Q: The target is arsenate reductase ArsC from Terriglobia: MTPRYRVLFLCIGNACRSQMAEGFARTYGKDVMEVESAGLSPAFMVPPATKAVMSEKGIDMSGARPKGLRELGPFKPDVIVNLSGEPFSAPGTEVVDWRVRDPYMGSVELYRAIRDEIEQRVMGLVLGLRKRAQAEAQPPRRAH

The starting minibinder is: QLISPRRFVLRLIKMVRRRFPGVPKKEILESALNYLKSNKIYRAYSKKDQKEVIRLFKELYVDQ

This is the structural model for those sequences.
Amino acid sequence: MTPRYRVLFLCIGNACRSQMAEGFARTYGKDVMEVESAGLSPAFMVPPATKAVMSEKGIDMSGARPKGLRELGPFKPDVIVNLSGEPFSAPGTEVVDWRVRDPYMGSVELYRAIRDEIEQRVMGLVLGLRKRAQAEAQPPRRAH
Amino acid sequence: QLISPRRFVLRLIKMVRRRFPGVPKKEILESALNYLKSNKIYRAYSKKDQKEVIRLFKELYVDQ
Repeated sequence: MTPRYRVLFLCIGNACRSQMAEGFARTYGKDVMEVESAGLSPAFMVPPATKAVMSEKGIDMSGARPKGLRELGPFKPDVIVNLSGEPFSAPGTEVVDWRVRDPYMGSVELYRAIRDEIEQRVMGLVLGLRKRAQAEAQPPRRAH
Repeated sequence: QLISPRRFVLRLIKMVRRRFPGVPKKEILESALNYLKSNKIYRAYSKKDQKEVIRLFKELYVDQ
């Protein structure tokens, strides 16, 4: 039994970066994390470009909708990944800043570049949380 | 003073036409209903005006 970490991906609109991160995290990190995403100022919808470039990676975003922090309900994250570019803090919760360019209104090639950057960062997070979960599951060494 | 529900809806429709051409109107309506839940101007309207926003969006965009 491996502990699950609750992870929140946060950007401004919850339309591009945090949606991509959520998609990859749900795909690669099922064993180690429960995932949500949100926006500080939710966009009207997830752009077709976001859905298209994620579909190129085999990830179906057809049900993805932007949402705000208020819409998370009882989800209490252990880790917040802040992709917004704005300062964000949550007392008692780990906050990690990822400086990732917003692809909004950019070319499809920019969307792909940002998608690929987020994929790499999510894989690093998954691997790191797997190591953390393994360490927490081992009995502590006894001091003599 | 808040902008009127009609002016708010017309601004929303203009944005939708500019940003999301070709998206089916059923999907646009679903997105609008979701979007309005978090929209600060919409949340500041009375319940009567909130209903008016939805009615106008349907009348002026969806049902066209």

A: All structures and binding changes here are computed predictions, not experimental observations.

Q: Is binding up, down or flat after Ser31Asn?

A: Up, in the prediction. Serine in the binder's second helix touches only target Phe44, while asparagine also reaches Met45 and Arg65. The slightly longer polar side chain probably fills this spot better. This design becomes the template.

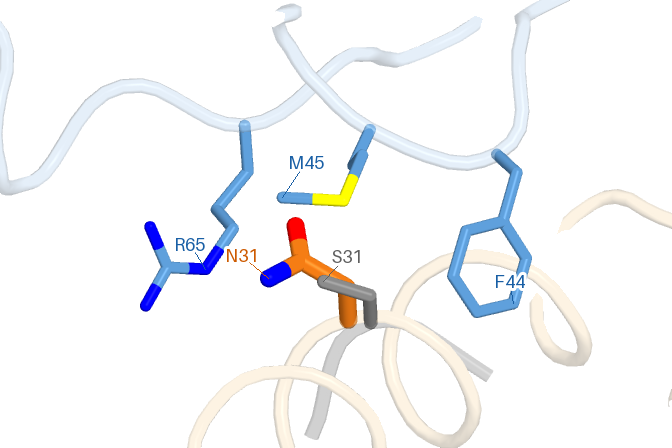
Ser31Asn with target Phe44, Met45 and Arg65, showing the old side chain in gray, the new in orange and target residues in blue. These views use one predicted model apiece and draw its polar contacts as dashes; the text counts only contacts that most of the models share.

Q: Is the design with Glu30Asp and Asn34Tyr better, worse or tied?

A: Predicted worse, so neither is kept. The shorter aspartate loses the salt bridge to target Arg65 and only grazes it. Tyrosine still lies against that arginine but loses asparagine's hydrogen bond to the backbone of target Pro66. Either loss could matter.

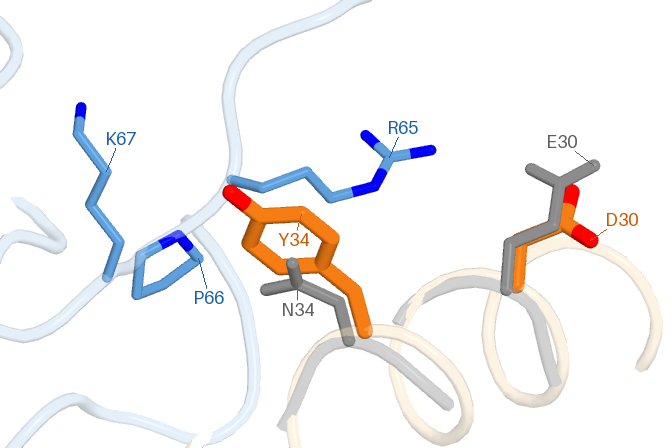
Asn34Tyr and Glu30Asp with target Arg65, Pro66 and Lys67.

Q: With Phe20Asn and Ala32Ser, would the complex be more or less stable?

A: Far less stable, as modelled. In the template, binder Phe20 covers target Phe44 and Met45, and binder Ala32 also meets Phe44. Both edits put polar groups against this greasy surface, a plausible cost, though the design has no reliable bound structure to inspect. Both are dropped.

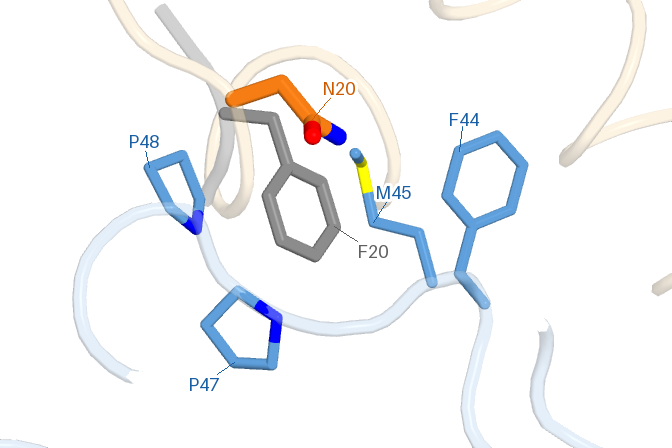
Phe20Asn laid onto the template's pose, with target Phe44, Met45, Pro47 and Pro48.

Q: Does Ile41Arg make the association less stable?

A: No, computed stability is about the same. Neither side chain at this third-helix position makes lasting contact with the target, which may be why the added charge matters little. The template keeps isoleucine.

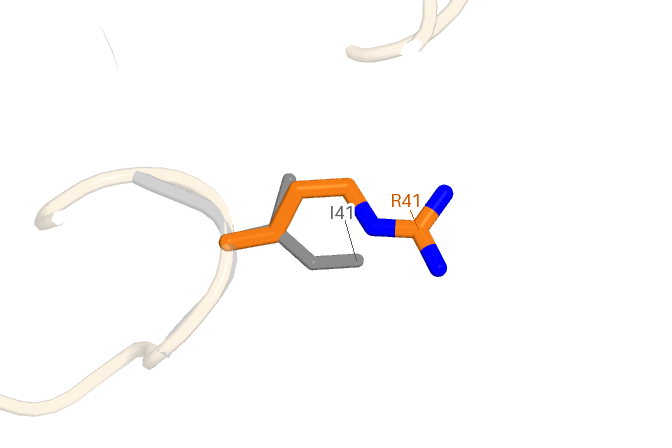
Ile41Arg, with no target residue close enough to draw.

Q: Does Ser38Tyr make the binder stick better?

A: No, predicted binding is far worse, and serine stays. From the second helix, it just brushes target Pro42 and Glu71, whereas tyrosine presses against both, plus Lys67 and Gly68. The added contacts don't explain the loss, though the rigid ring may be hard to accommodate.

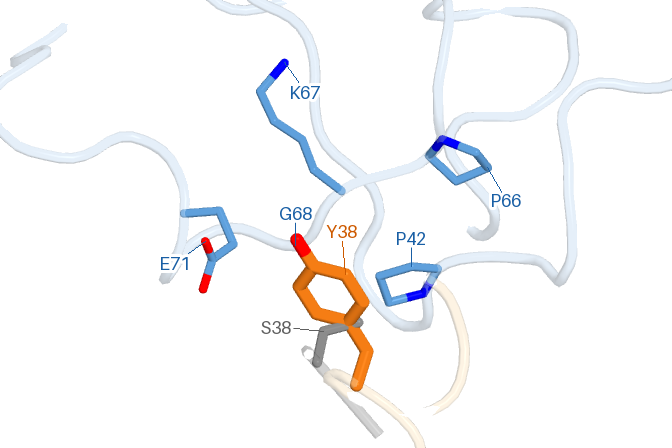
Ser38Tyr with target Pro42, Pro66, Lys67, Gly68 and Glu71.

Q: Which way does binding go after Pro24Ser and Ala32Phe?

A: Up, by the prediction, and both join Asn31 in the template. Binder loop position 24 has no persistent target contact before or after. Position 32 touches target Phe44 either way, and a ring could enclose it more fully than a methyl group does. Serine might also relax the loop, so neither edit gets sole credit.

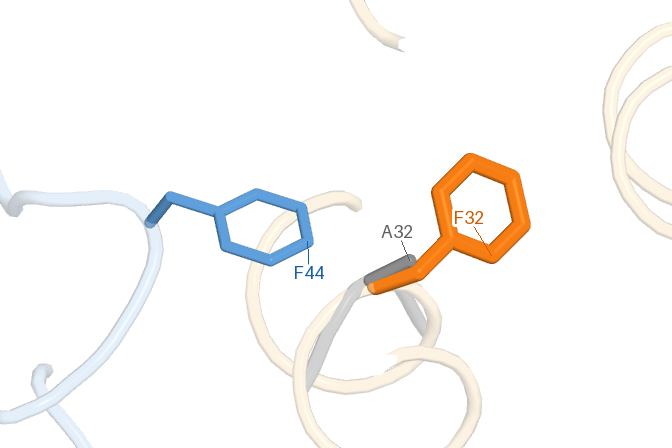
Ala32Phe with target Phe44.

Q: Better, worse or a tie for Tyr35Leu?

A: Far worse in the model, so tyrosine stays. Its ring rests on target Ala43 and Phe44, and with leucine the binder cannot be placed with confidence. A broad aromatic face may be what this spot needs.

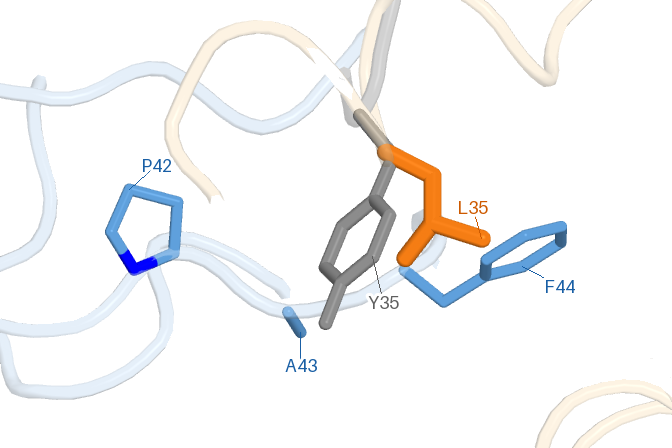
Tyr35Leu laid onto the template's pose, with target Pro42, Ala43 and Phe44.

Q: Would Val16Thr with Ile28Phe give a more or less stable complex?

A: A far less stable one is predicted, and neither is kept. Both positions still touch target Phe44, but binder Met15 loses its contact with that ring, while binder Phe20 gains one with target Pro47. Added polarity, added bulk or both may distort the pocket around Phe44.

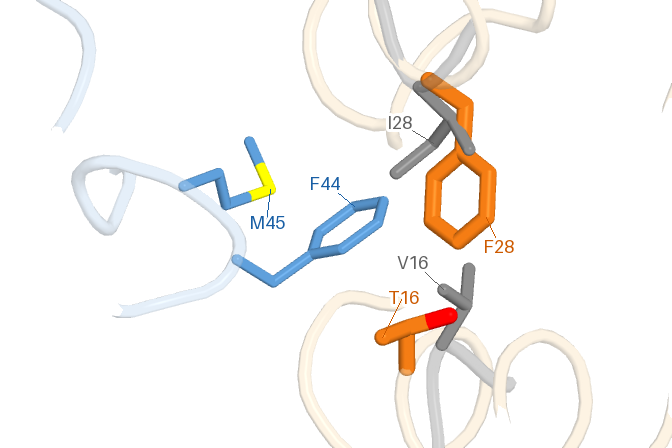
Ile28Phe and Val16Thr with target Phe44 and Met45.

Q: Do Phe20Leu and Val23Ala destabilize the association?

A: Yes, greatly, according to the model. In the template's loop, Phe20 contacts target Phe44 and Met45, and Val23 contacts that same methionine. Shrinking both probably leaves the patch less covered, but no dependable pose emerges to confirm it. The template stands.

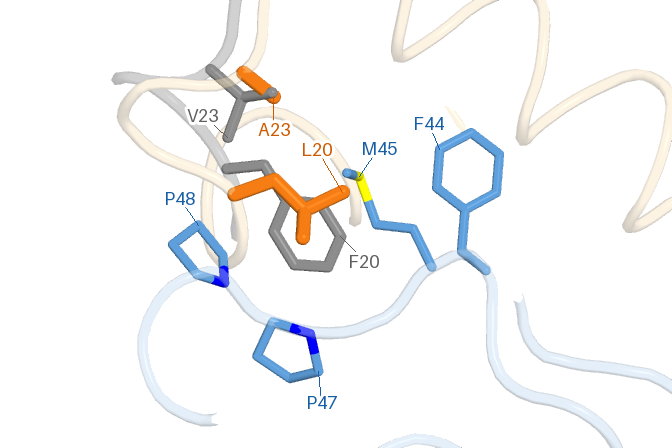
Phe20Leu and Val23Ala with target Phe44, Met45, Pro47 and Pro48.

Q: Do Leu12Glu and Phe20Leu improve binding?

A: No, it is expected to be far worse, and both are discarded. Binder Leu12, in the first helix, and Phe20 both lie against target Phe44. The new arrangement is uncertain, but burying a charge and removing a ring could each be costly.

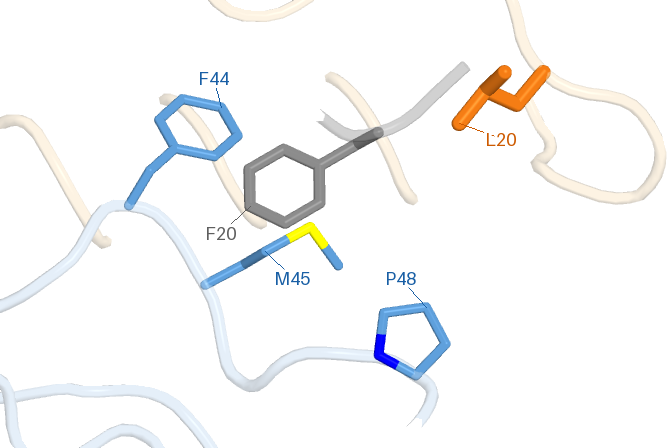
Phe20Leu laid onto the template's pose, with target Phe44, Met45 and Pro48.

Q: Up, down or flat after Leu12Trp?

A: Predicted binding is sharply down, so leucine stays. Tryptophan touches target Phe44 just as leucine does, so the contacts offer no explanation. Its double ring may be too large for the pocket.

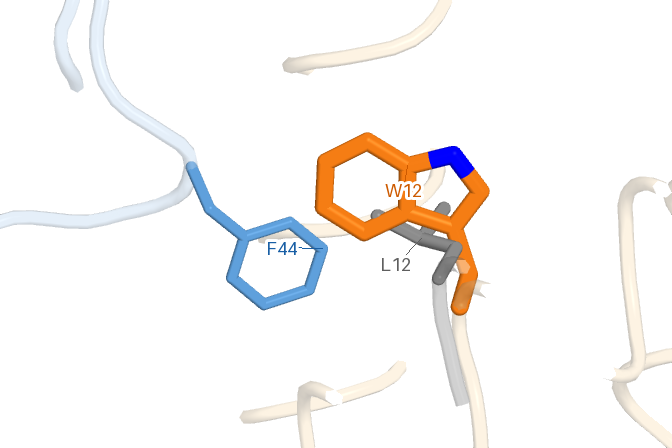
Leu12Trp with target Phe44.

Q: How does Ser38Leu rate: better, worse or tied?

A: A predicted tie, and the template keeps serine. Where serine skims target Pro42, Gly68 and Glu71, leucine settles against Pro42, Lys67 and Glu71. Binder Arg19 also picks up target Tyr104. Touching more of the target does not by itself make a better design.

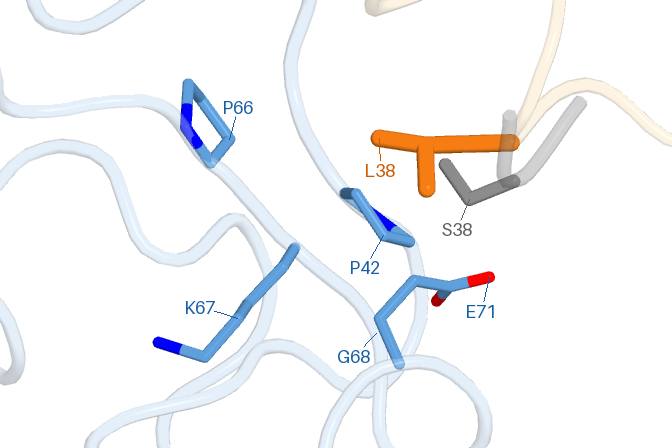
Ser38Leu with target Pro42, Pro66, Lys67, Gly68 and Glu71.

Q: If Ile28Phe and Tyr35Trp go in, is the complex more or less stable?

A: Far less stable, as computed, and both are left out. Binder Ile28 and Tyr35 touch target Phe44, with the tyrosine also on target Ala43. Enlarging them may overcrowd the pocket, although the model finds no trustworthy pose to show it.

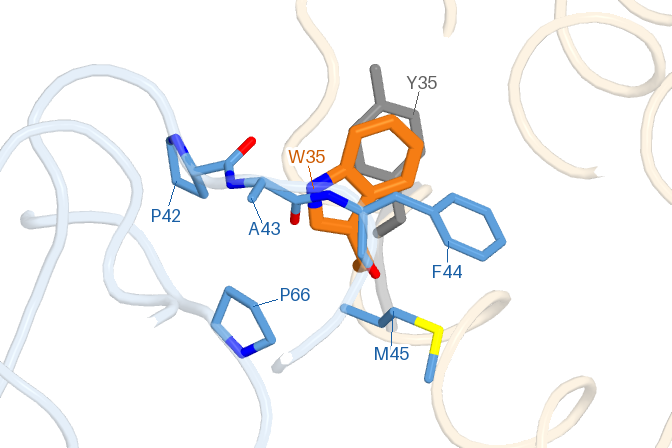
Tyr35Trp laid onto the template's pose, with target Pro42, Ala43, Phe44, Met45 and Pro66.

Q: Does Asn34Asp weaken the association?

A: Yes, modelled stability falls, so asparagine stays. It lies against target Arg65 and hydrogen-bonds to the backbone of target Pro66. Aspartate gains a salt bridge to Arg65 but cannot donate a hydrogen bond to a backbone carbonyl. That bond seems worth more here than another charge pair.

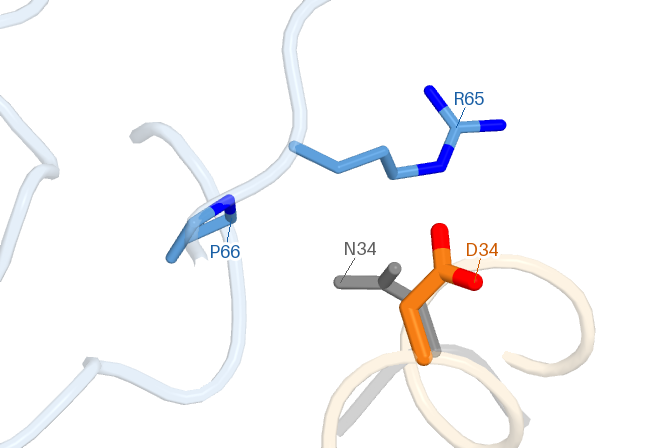
Asn34Asp with target Arg65 and Pro66.

Q: Does the binder hold on better with Leu12Phe and Glu30Asp?

A: No, predicted binding is far worse, and the template is unchanged. Position 12 still touches target Phe44 and position 30 keeps its salt bridge to target Arg65, but binder Asn31 loses contact with that arginine. The larger ring or the shorter acid might shift the fit.

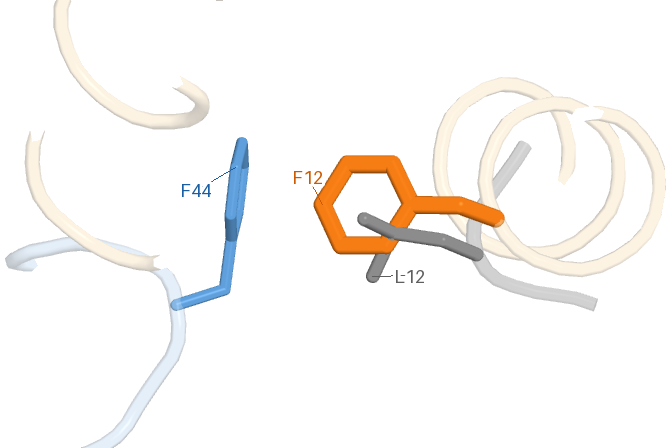
Leu12Phe with target Phe44.

Q: Does binding rise, fall or hold after Glu27Lys and Ser38Ala?

A: It falls steeply in the prediction, so neither is kept. Lysine retains glutamate's contact with target Met45 but loses the salt bridge to target Lys51, now a like charge. Alanine rests on target Pro42, which serine only brushes. Binder Glu30 and Asn31 both lose target Arg65, while binder Arg19 gains target Tyr104. Charge reversal is a plausible cause, but it isn't isolated.

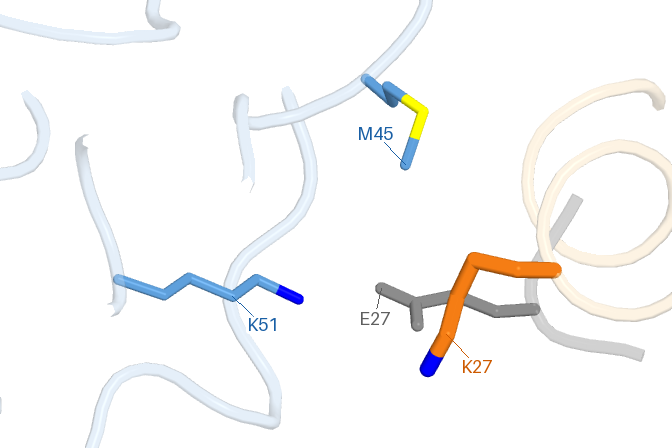
Glu27Lys with target Met45 and Lys51.

Q: Is Phe20Ile with Glu27Met better, worse or a tie?

A: Predicted far worse, and both are dropped. The edits remove the ring over target Phe44 and Met45 and the charge that pairs with target Lys51. Either could matter, and the new contacts are too uncertain to read.

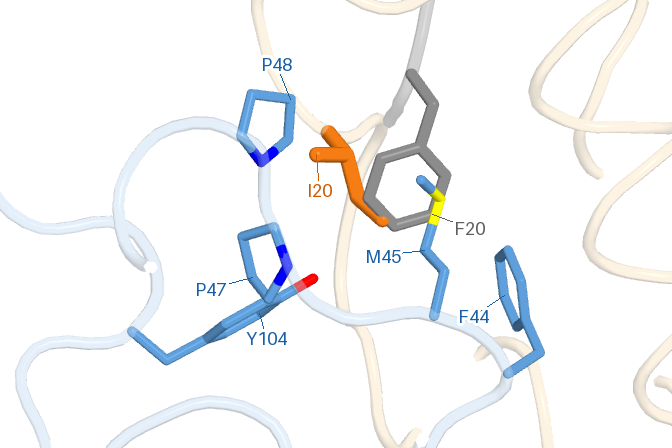
Phe20Ile laid onto the template's pose, with target Phe44, Met45, Pro47, Pro48 and Tyr104.

Q: Would Arg19Tyr leave the complex more or less stable?

A: About equally stable, as modelled. Both side chains reach from the first helix to target Met105, suggesting that arginine's long stem and tyrosine's ring serve similarly. The template keeps arginine.

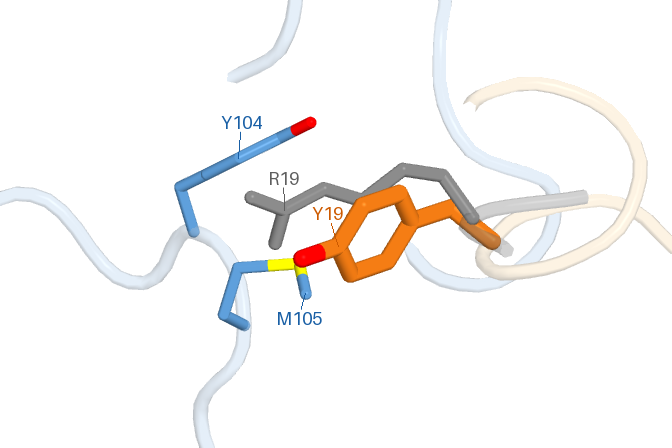
Arg19Tyr with target Tyr104 and Met105.

Q: Does Phe20Leu alone make the association less stable?

A: Yes, far less stable in the prediction, so phenylalanine stays. Without its ring over target Phe44 and Met45, no convincing pose appears. Being hydrophobic is apparently not enough here, and this edit alone could account for the losses in the two earlier designs containing it.

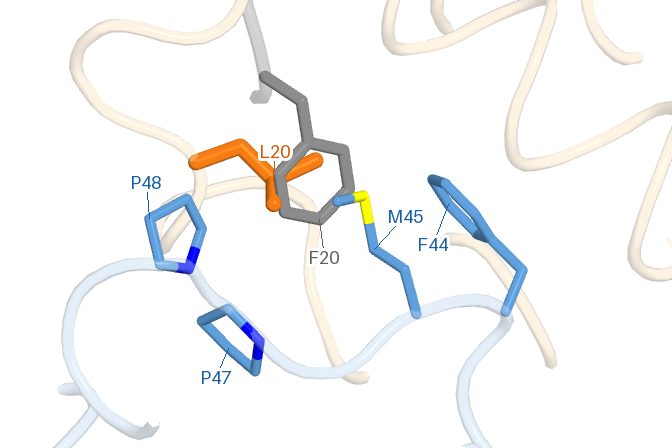
Phe20Leu with target Phe44, Met45, Pro47 and Pro48.

Q: Which design is best overall?

A: The one carrying Pro24Ser, Ser31Asn and Ala32Phe. It is predicted to bind far better than the start, with a confidently modelled interface.

Its sequence is: QLISPRRFVLRLIKMVRRRFPGVSKKEILENFLNYLKSNKIYRAYSKKDQKEVIRLFKELYVDQ

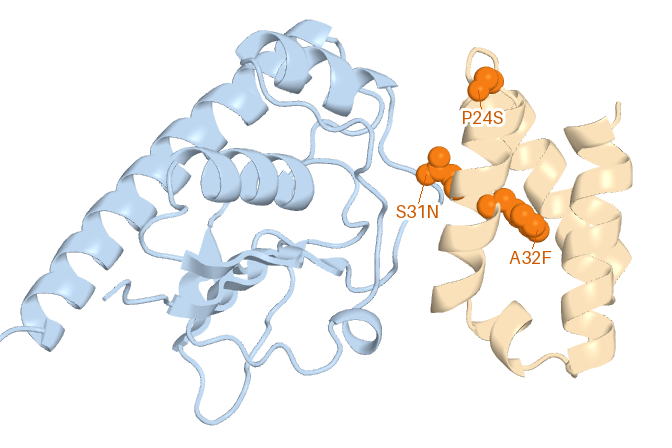
The whole final complex, with the target pale blue, the binder pale orange, and binder Ser24, Asn31 and Phe32 as orange spheres.

Q: What does this target want from a binder?

A: The predictions favor a snug, mostly hydrophobic pocket around target Phe44, built from binder Leu12, Met15, Val16, Phe20, Ile28, Phe32 and Tyr35, with Phe20 and Val23 also covering target Met45. Single edits support aromatic rings over leucine at binder positions 20 and 35, and leucine over tryptophan at 12. The gain with Phe32 appears only together with Ser24.

Around that pocket, they favor well-placed polar side chains: binder Asn31 spanning target Phe44, Met45 and Arg65, and binder Asn34 donating a hydrogen bond to the backbone of target Pro66. Binder Glu27 and Glu30 pair with target Lys51 and Arg65 respectively and seem worth keeping, though neither is edited alone.

The predictions argue against tyrosine at binder position 38 and aspartate at 34. Less directly, they discourage polar replacements in the hydrophobic lining and extra bulk at 28 or 35. Tyrosine at 19, leucine at 38 and arginine at 41 are tolerated but bring no expected gain.